Fitting a minibinder to an Imm30 family immunity protein

The target is an Imm30 family immunity protein from Cronobacter dublinensis, or possibly one domain of it. Its binding site is mostly helical, with nonpolar side chains set among polar and charged ones.

Target sequence: MQLEVELKNNSSLNNDSNAAAFNEAVKQMVLSKDPKYAAIMLSYLNDDCEYDDVMKNIIGMAETFAVNCYIDAVVDLIDDLKDKAPDWLEIIHYRITNSKVHTEAYRQKMKALNYPANVVDYLNDFLSSNQEKNDVVRYIVKKNNS

The starting design, a 78-residue minibinder: MSKVEIEKSLLDKKAKKFFRKAVKMSKDGEFDNSAEFKRYLVENFAEKNPVSTDAFNALMYLADYAWDNPDVTEEDFN

The two are predicted to dock like this:
């Protein structure tokens, strides 16, 4: 509760003081190990933010949570993030597709959700700019477990 | 000064020593991905020691750097 308030109060990210306080709150969220914080910190990603280091920190810290927690947060936020942080969301998916463990978790999440159209549509958009990821993305969306 | 050298400069001797050990563990195959490597640093160093936010972020950045660059070893973090 207090950490969420501190994060929100410093989320304008318009000076060094609130950028530092934001990053301190993110650090404390990681140290708390409360899985809800993965989605909370990712929800502050924004392509218009001038503090790129803070945005990179959000991604790096969210990745330290349990694999399924991180993947659940990313999938849950796809519609929100593709509107406000498409470039950061692309970086997130590039990093996911570089990891066997995260790729497998994403595949299992897609299977469990029965391949939601919004996520499939996003992954196809991701491929249009990242053609080298074709095999991995096809693996994530493949319905071949009959 | 490169981004890597800036981040290394934010680590004190204790953090550098621990980080070099963790890089060696990574090269020995003890982590399956960079997130596991970073989680190890959090659980075994950052939770147990007073770590500034700058040093904490430096550890996370350097972990990704070492993970992404196969030729980088613990000797690069003296």
């Amino acid at each position: 509760m207090q950490l969420e308030v501190e994060l929100k109060n410093n989320s304008s990210l318009n000076n060094d003081s609130n950028a530092a306080a934001f990053n301190e709150a993110v650090k404390q969220m990681v140290l708390s190990k409360d899985p809800k914080y993965a989605a909370i910190m990712l929800s502050y990603l924004n392509d218009d933010c001038e503090y790129d280091d803070v945005m990179k920190n959000i991604i790096g810290m969210a990745e330290t949570f349990a694999v399924n927690c991180y993947i659940d947060a990313v999938v849950d936020l796809i519609d929100d993030l593709k509107d406000k942080a498409p470039d950061w969301l692309e970086i997130i998916h590039y990093r996911i597709t570089n990891s066997k463990v995260h790729t497998e978790a994403y595949r299992q999440k897609m299977k469990a959700l029965n391949y939601p159209a919004n996520v499939v549509d996003y992954l196809n958009d991701f491929l249009s700019s990242n053609q080298e990821k074709n095999d991995v993305v096809r693996y994530i969306v493949k319905k071949n477990n009959s | 000064m490169s981004k890597v050298e800036i981040e290394k400069s934010l680590l004190d001797k204790k953090a550098k020593k621990f980080f070099r050990k963790a890089v060696k563990m990574s090269k020995d195959g003890e982590f399956d991905n960079s997130a596991e490597f970073k989680r190890y640093l959090v659980e075994n160093f950052a939770e147990k020691n007073p770590v500034s936010t700058d040093a904490f972020n430096a550890l996370m950045y350097l972990a990704d750097y070492a993970w992404d660059n196969p030729d980088v070893t613990e000797e690069d973090f003296n």

At the outset, the binder's helix 3 lies against target residues V30, K33 and E63 to F65, while its helix 4 meets N23, E24, K27, M61 and R95. Each candidate makes one mutation in the best design so far. All structures and outcomes here are computed predictions, and none has been tested in an experiment.

Does E47→R in the binder's helix 3 hurt or help binding? Prediction: neither. The glutamate forms a salt bridge with target K33. Arginine puts a like charge beside that lysine, but also rests against target L31 and hydrogen bonds to its backbone. The gains and losses may cancel, and the starting design stays.

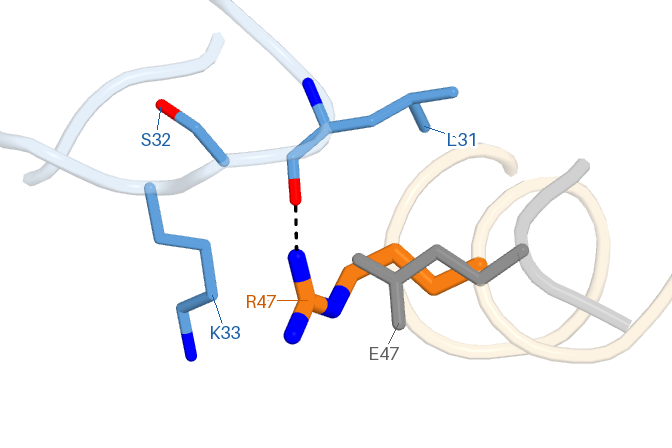
E47→R beside target L31, S32 and K33, with the old side chain in gray, the new one in orange and target residues in blue. Throughout, dashed lines are the polar contacts of just the one model drawn; some don't hold up in repeat predictions, and the text doesn't count them.

What happens to affinity when E74→D is introduced into a binder loop? Prediction: affinity holds steady. Neither residue keeps up any contact with the target, so shortening the side chain while preserving its charge probably means little to the interface. E74 stays.

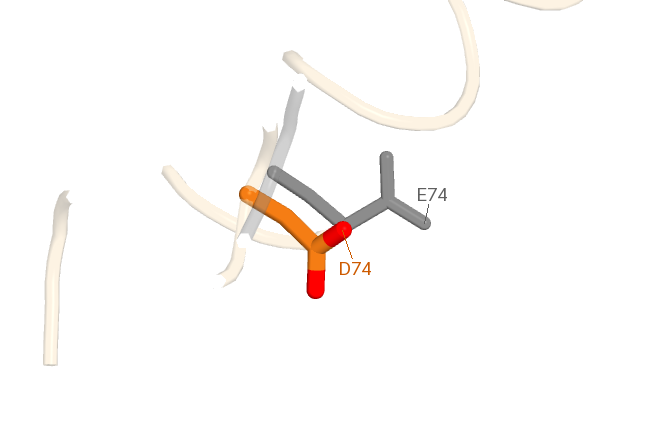
E74→D, with no target residue near enough to draw.

True or false: with V42→P in helix 3, the binder no longer binds as well as the best design so far? Prediction: true, it binds less well. Valine sits against target V30, whereas the proline variant cannot be placed reliably on the target. Proline lacks the backbone amide hydrogen that a helix uses for bonding, so it may distort this part of the binding face. Valine stays.

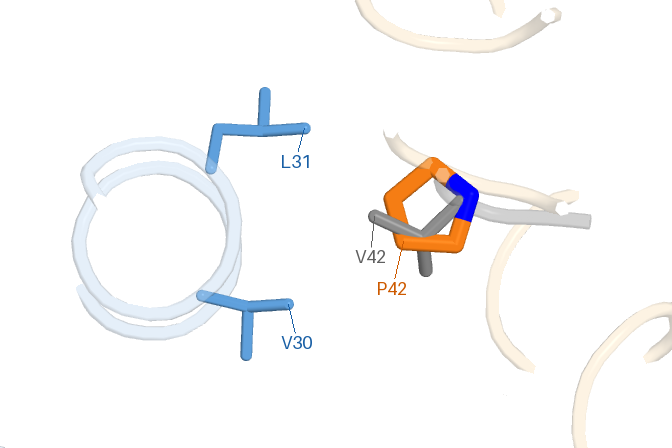
V42→P near target V30 and L31.

Does V42→I leave the binder binding better or worse? Prediction: much better. Valine touches target V30, while isoleucine, one carbon larger, settles against target T64. Elsewhere, K3 in the binder's helix 1 gains a salt bridge with target D53. A fuller nonpolar side chain may seat the binder more favorably, though these contacts only partly explain so large a gain. I42 is carried forward.

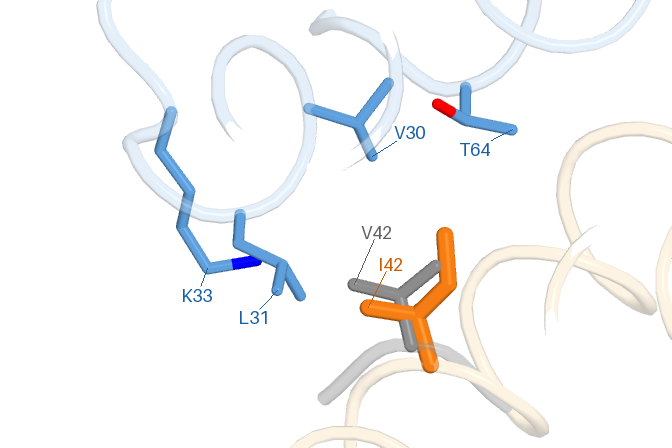
V42→I among target V30, L31, K33 and T64.

Is N33→D, in a binder loop, likely to hurt the interaction? Prediction: no, it should help a great deal. Asparagine hydrogen bonds to target S99, and aspartate keeps that bond while fitting more closely against the serine. A charged carboxylate is generally a stronger hydrogen bond acceptor than an amide, which may contribute. D33 joins I42 in the best design so far.

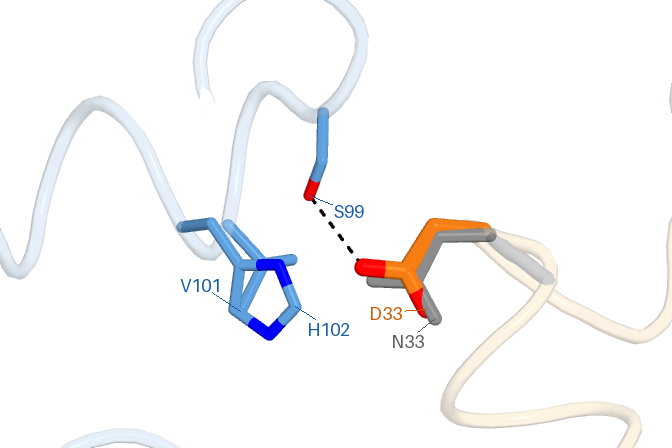
N33→D beside target S99, V101 and H102.

Does D33→K at the same binder position hurt or help? Prediction: it hurts badly. Aspartate nestles against target S99 and bonds to it, but with lysine no dependable bound arrangement emerges. A long, positive side chain that cannot accept a hydrogen bond is plausibly a poor substitute. D33 stays.

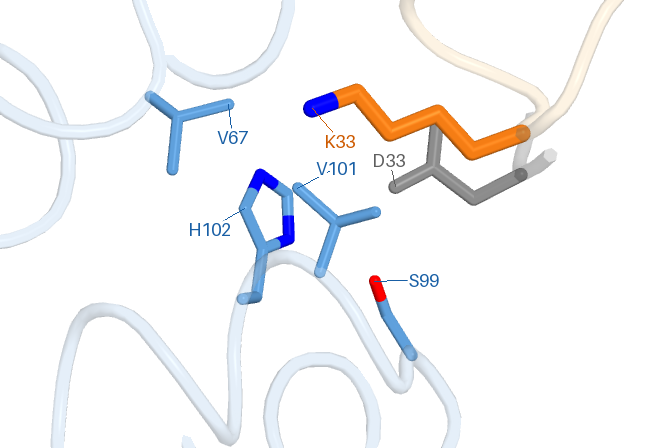
D33→K with target V67, S99, V101 and H102.

What happens to affinity with I42→K in the binder's helix 3? Prediction: affinity falls sharply. Isoleucine leans on target T64, while lysine touches both V30 and T64 and hydrogen bonds to the T64 backbone. The added contacts do not explain the loss. The likely cost is holding a charge against a partly nonpolar surface near target K33. I42 stays.

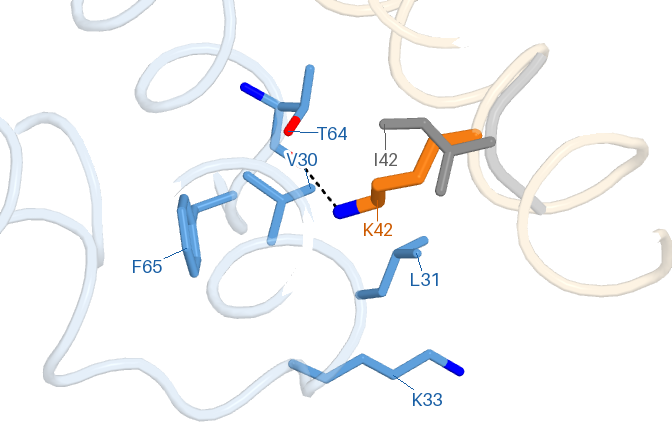
I42→K among target V30, L31, K33, T64 and F65.

True or false: E43→D in the binder's helix 3 weakens binding? Prediction: false, it binds about as well. Either acid forms a salt bridge with target K33, whose flexible side chain can presumably accommodate both lengths. Binder I42 also picks up contact with target V30, but the mutation is not kept.

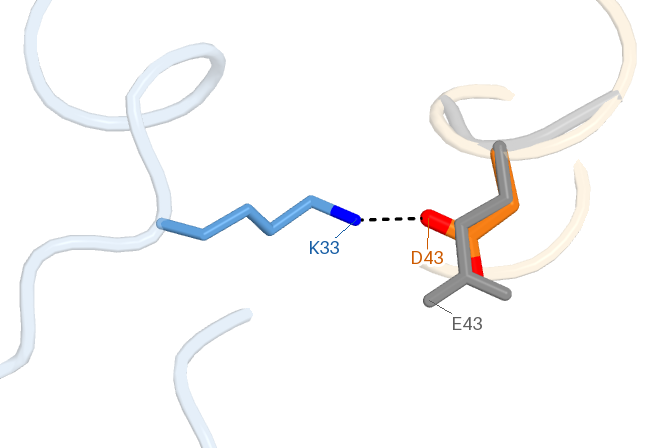
E43→D next to target K33.

Does T53→E in the binder's helix 4 leave binding better or worse? Prediction: much worse. Threonine fits against target N23, E24 and K27 and hydrogen bonds to E24. Glutamate loses that bond and the K27 contact, and brings its negative charge close to E24. Trading a hydrogen bond donor for a repelling charge probably accounts for the drop. T53 stays.

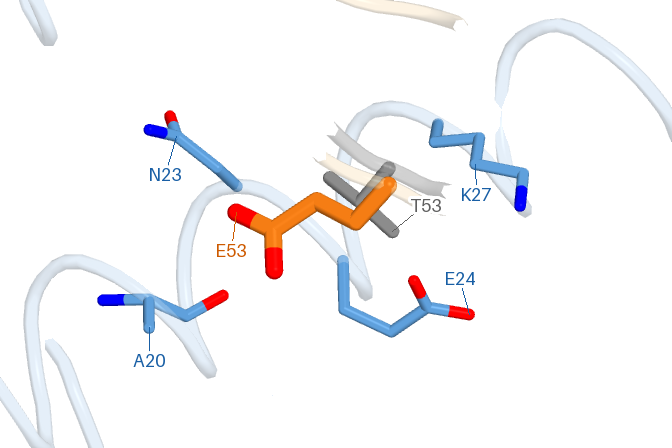
T53→E with target A20, N23, E24 and K27.

Would N57→F in the binder's helix 4 be likely to hurt the interaction? Prediction: no, it should help. The asparagine only grazes target N23, M61 and the target's own N57. Phenylalanine lies firmly against these and reaches target V26 and K27, suggesting that its ring fills an underused, partly nonpolar space.

Along helix 3, binder I42 gains contact with target V30. Binder R39 shifts a hydrogen bond from the backbone of target E63 to that of T64, while losing its packing against T64. F57 is carried forward with D33 and I42.

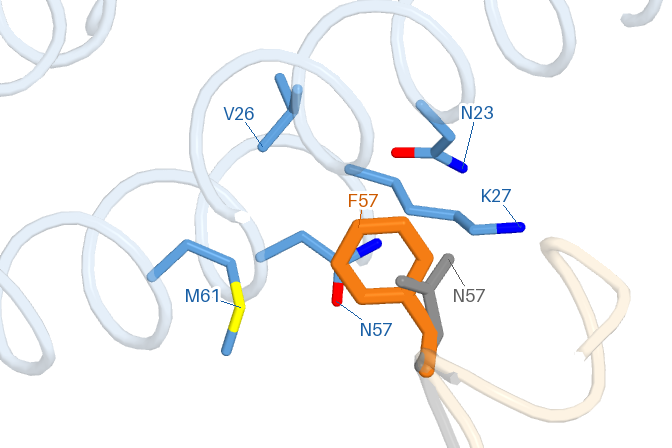
Binder N57→F among target N23, V26, K27, N57 and M61.

Does D64→N in the binder's helix 4 hurt or help? Prediction: neither. Aspartate forms a salt bridge with target R95, which the neutral asparagine hardly reaches. Meanwhile, binder S34 gains a hydrogen bond to R95 and binder T53 settles against target E24, perhaps making up the difference. D64 stays.

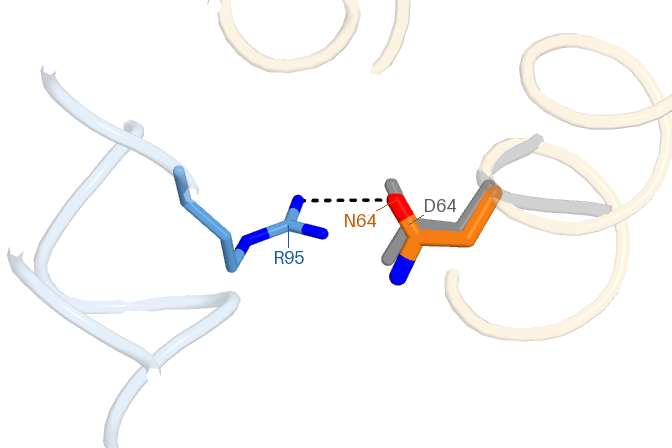
D64→N next to target R95.

What happens to affinity when the binder takes on F57→E? Prediction: affinity falls. Glutamate still meets target N23 and N57 but loses the ring's contacts with V26, K27 and M61. Binder R39 returns to its earlier contacts, binder I42 loses target V30, and binder T53 gains packing against target E24. As with asparagine, a polar side chain seems to leave this surface poorly covered. F57 stays.

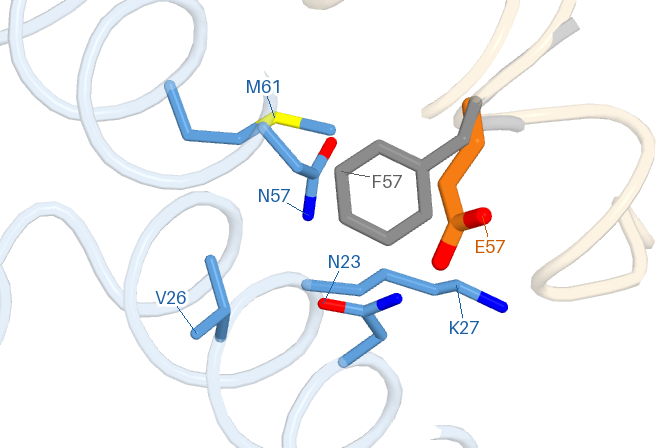
F57→E among target N23, V26, K27, N57 and M61.

True or false: with R39→F in helix 3, the binder no longer binds as well? Prediction: false, binding is about the same. Arginine hydrogen bonds to the backbone of target T64 and F65, whereas phenylalanine merely brushes K33 and T64. Those bonds may add little net benefit, since water can satisfy the same groups. R39 stays.

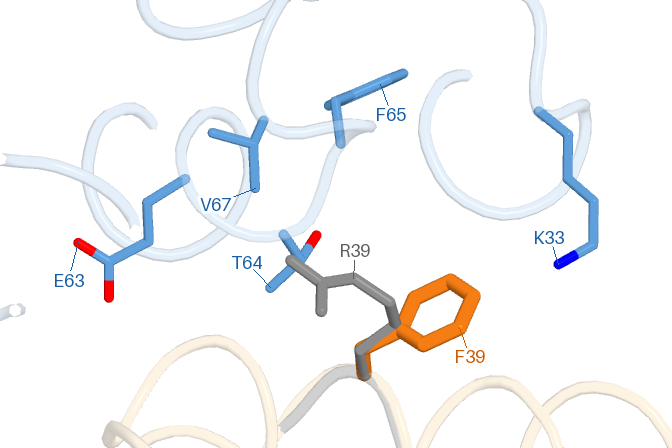
R39→F with target K33, E63, T64, F65 and V67.

Does S52→Q, in the loop before the binder's helix 4, leave binding better or worse? Prediction: neither, it looks about equal. Both residues only skim target K27, so the extra length seems to find little to hold. Binder T53 gains a hydrogen bond to K27 without clear benefit, and S52 stays.

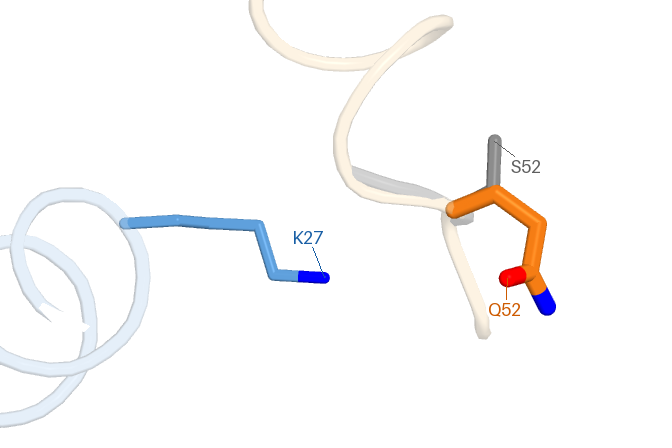
S52→Q next to target K27.

Is I42→V, which restores the binder's original residue, likely to hurt? Prediction: no, the interaction probably stays the same. Valine keeps target V30 but gives up T64. Binder K3 loses its salt bridge with target D53, and binder K38 loses contact with T64. In return, binder S34 bonds to target R95, and binder R39 bonds to the backbone of target E63 and rests on T64.

The large predicted advantage of isoleucine therefore appears to depend on context. With D33 and F57 present, the extra carbon may matter less. I42 stays.

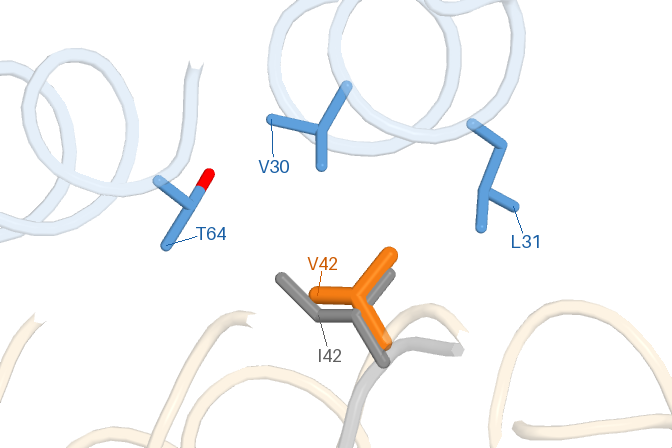
I42→V near target V30, L31 and T64.

Does I42→D in the binder hurt or help? Prediction: it hurts greatly. Aspartate gives up isoleucine's contacts with target V30 and T64 and forms a salt bridge with target K33, which binder E43 no longer pairs with. Binder K3 loses its bridge to target D53 and binder R39 its bond to target F65, although binder F56 gains contact with V30. Both charges fare poorly here, suggesting that the position needs a nonpolar side chain. I42 stays.

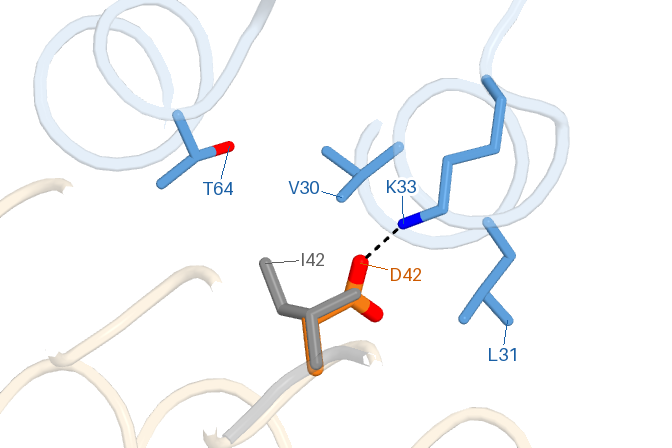
I42→D among target V30, L31, K33 and T64.

What happens to affinity with E43→I in the binder's helix 3? Prediction: affinity holds steady. The salt bridge with target K33 gives way to a glancing contact, and binder R39 loses its bond to the backbone of target F65. The bridge may be dispensable because binder E47 also pairs with K33. E43 stays.

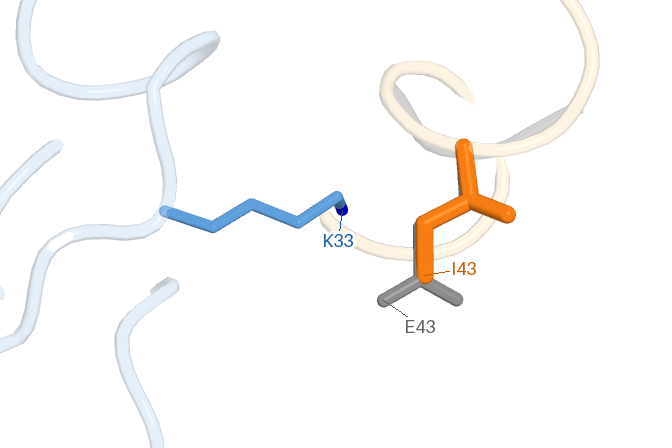
E43→I next to target K33.

True or false: D32→F in a binder loop weakens binding? Prediction: false, it binds about as well. Both side chains make only marginal contact with target V101, so the ring apparently has little surface to cover. Binder S34 gains a hydrogen bond to target R95, but the mutation is not kept.

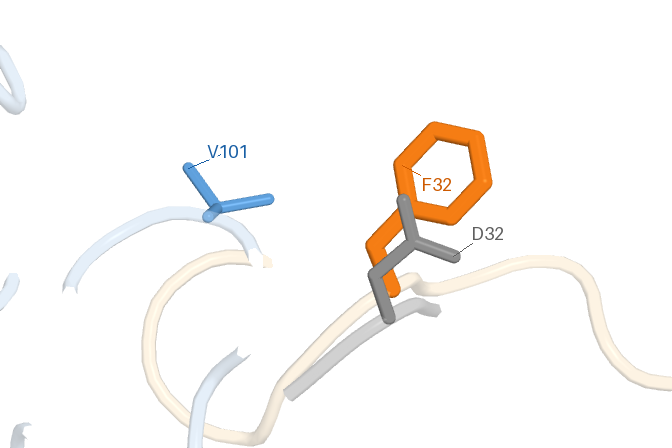
D32→F next to target V101.

The best design overall carries N33→D, V42→I and N57→F. It is predicted to bind far better than the starting design, and its interface is modelled with confidence.

Final sequence: MSKVEIEKSLLDKKAKKFFRKAVKMSKDGEFDDSAEFKRYLIENFAEKNPVSTDAFFALMYLADYAWDNPDVTEEDFN

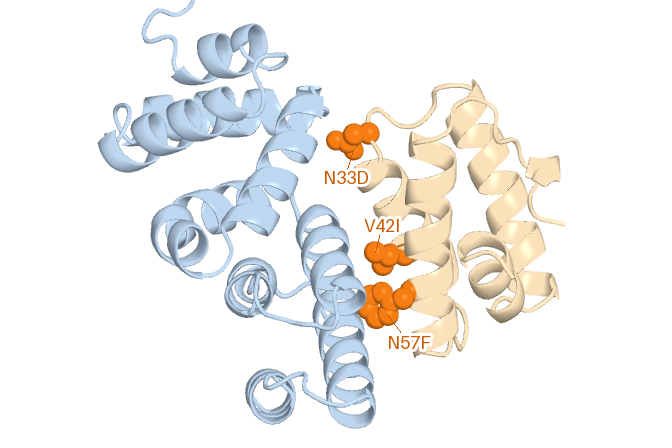
The whole final complex, with the target in pale blue, the binder in pale orange and side chains that differ from the start as orange spheres.

So what does this target want from a binder? The predictions favor nonpolar side chains where there is surface to meet them: an aromatic ring at binder position 57, against target V26, K27 and M61, and a branched aliphatic residue at position 42, beside target V30 and T64. Isoleucine suits the latter, though valine does about as well once D33 and F57 are present. They also favor short polar partners, with aspartate at binder position 33 bonding to target S99 and threonine at 53 bonding to target E24. Binder K38, F56 and M60 also line the modelled interface, but no candidate probes their importance.

The predictions argue against a charge or proline at binder position 42, lysine at 33, and glutamate at 53 or 57. They tolerate the individual mutations tried at 32, 39, 43, 47, 52, 64 and 74, even those that remove a salt bridge. On this surface, they favor matching each side chain to its surroundings over simply adding contacts.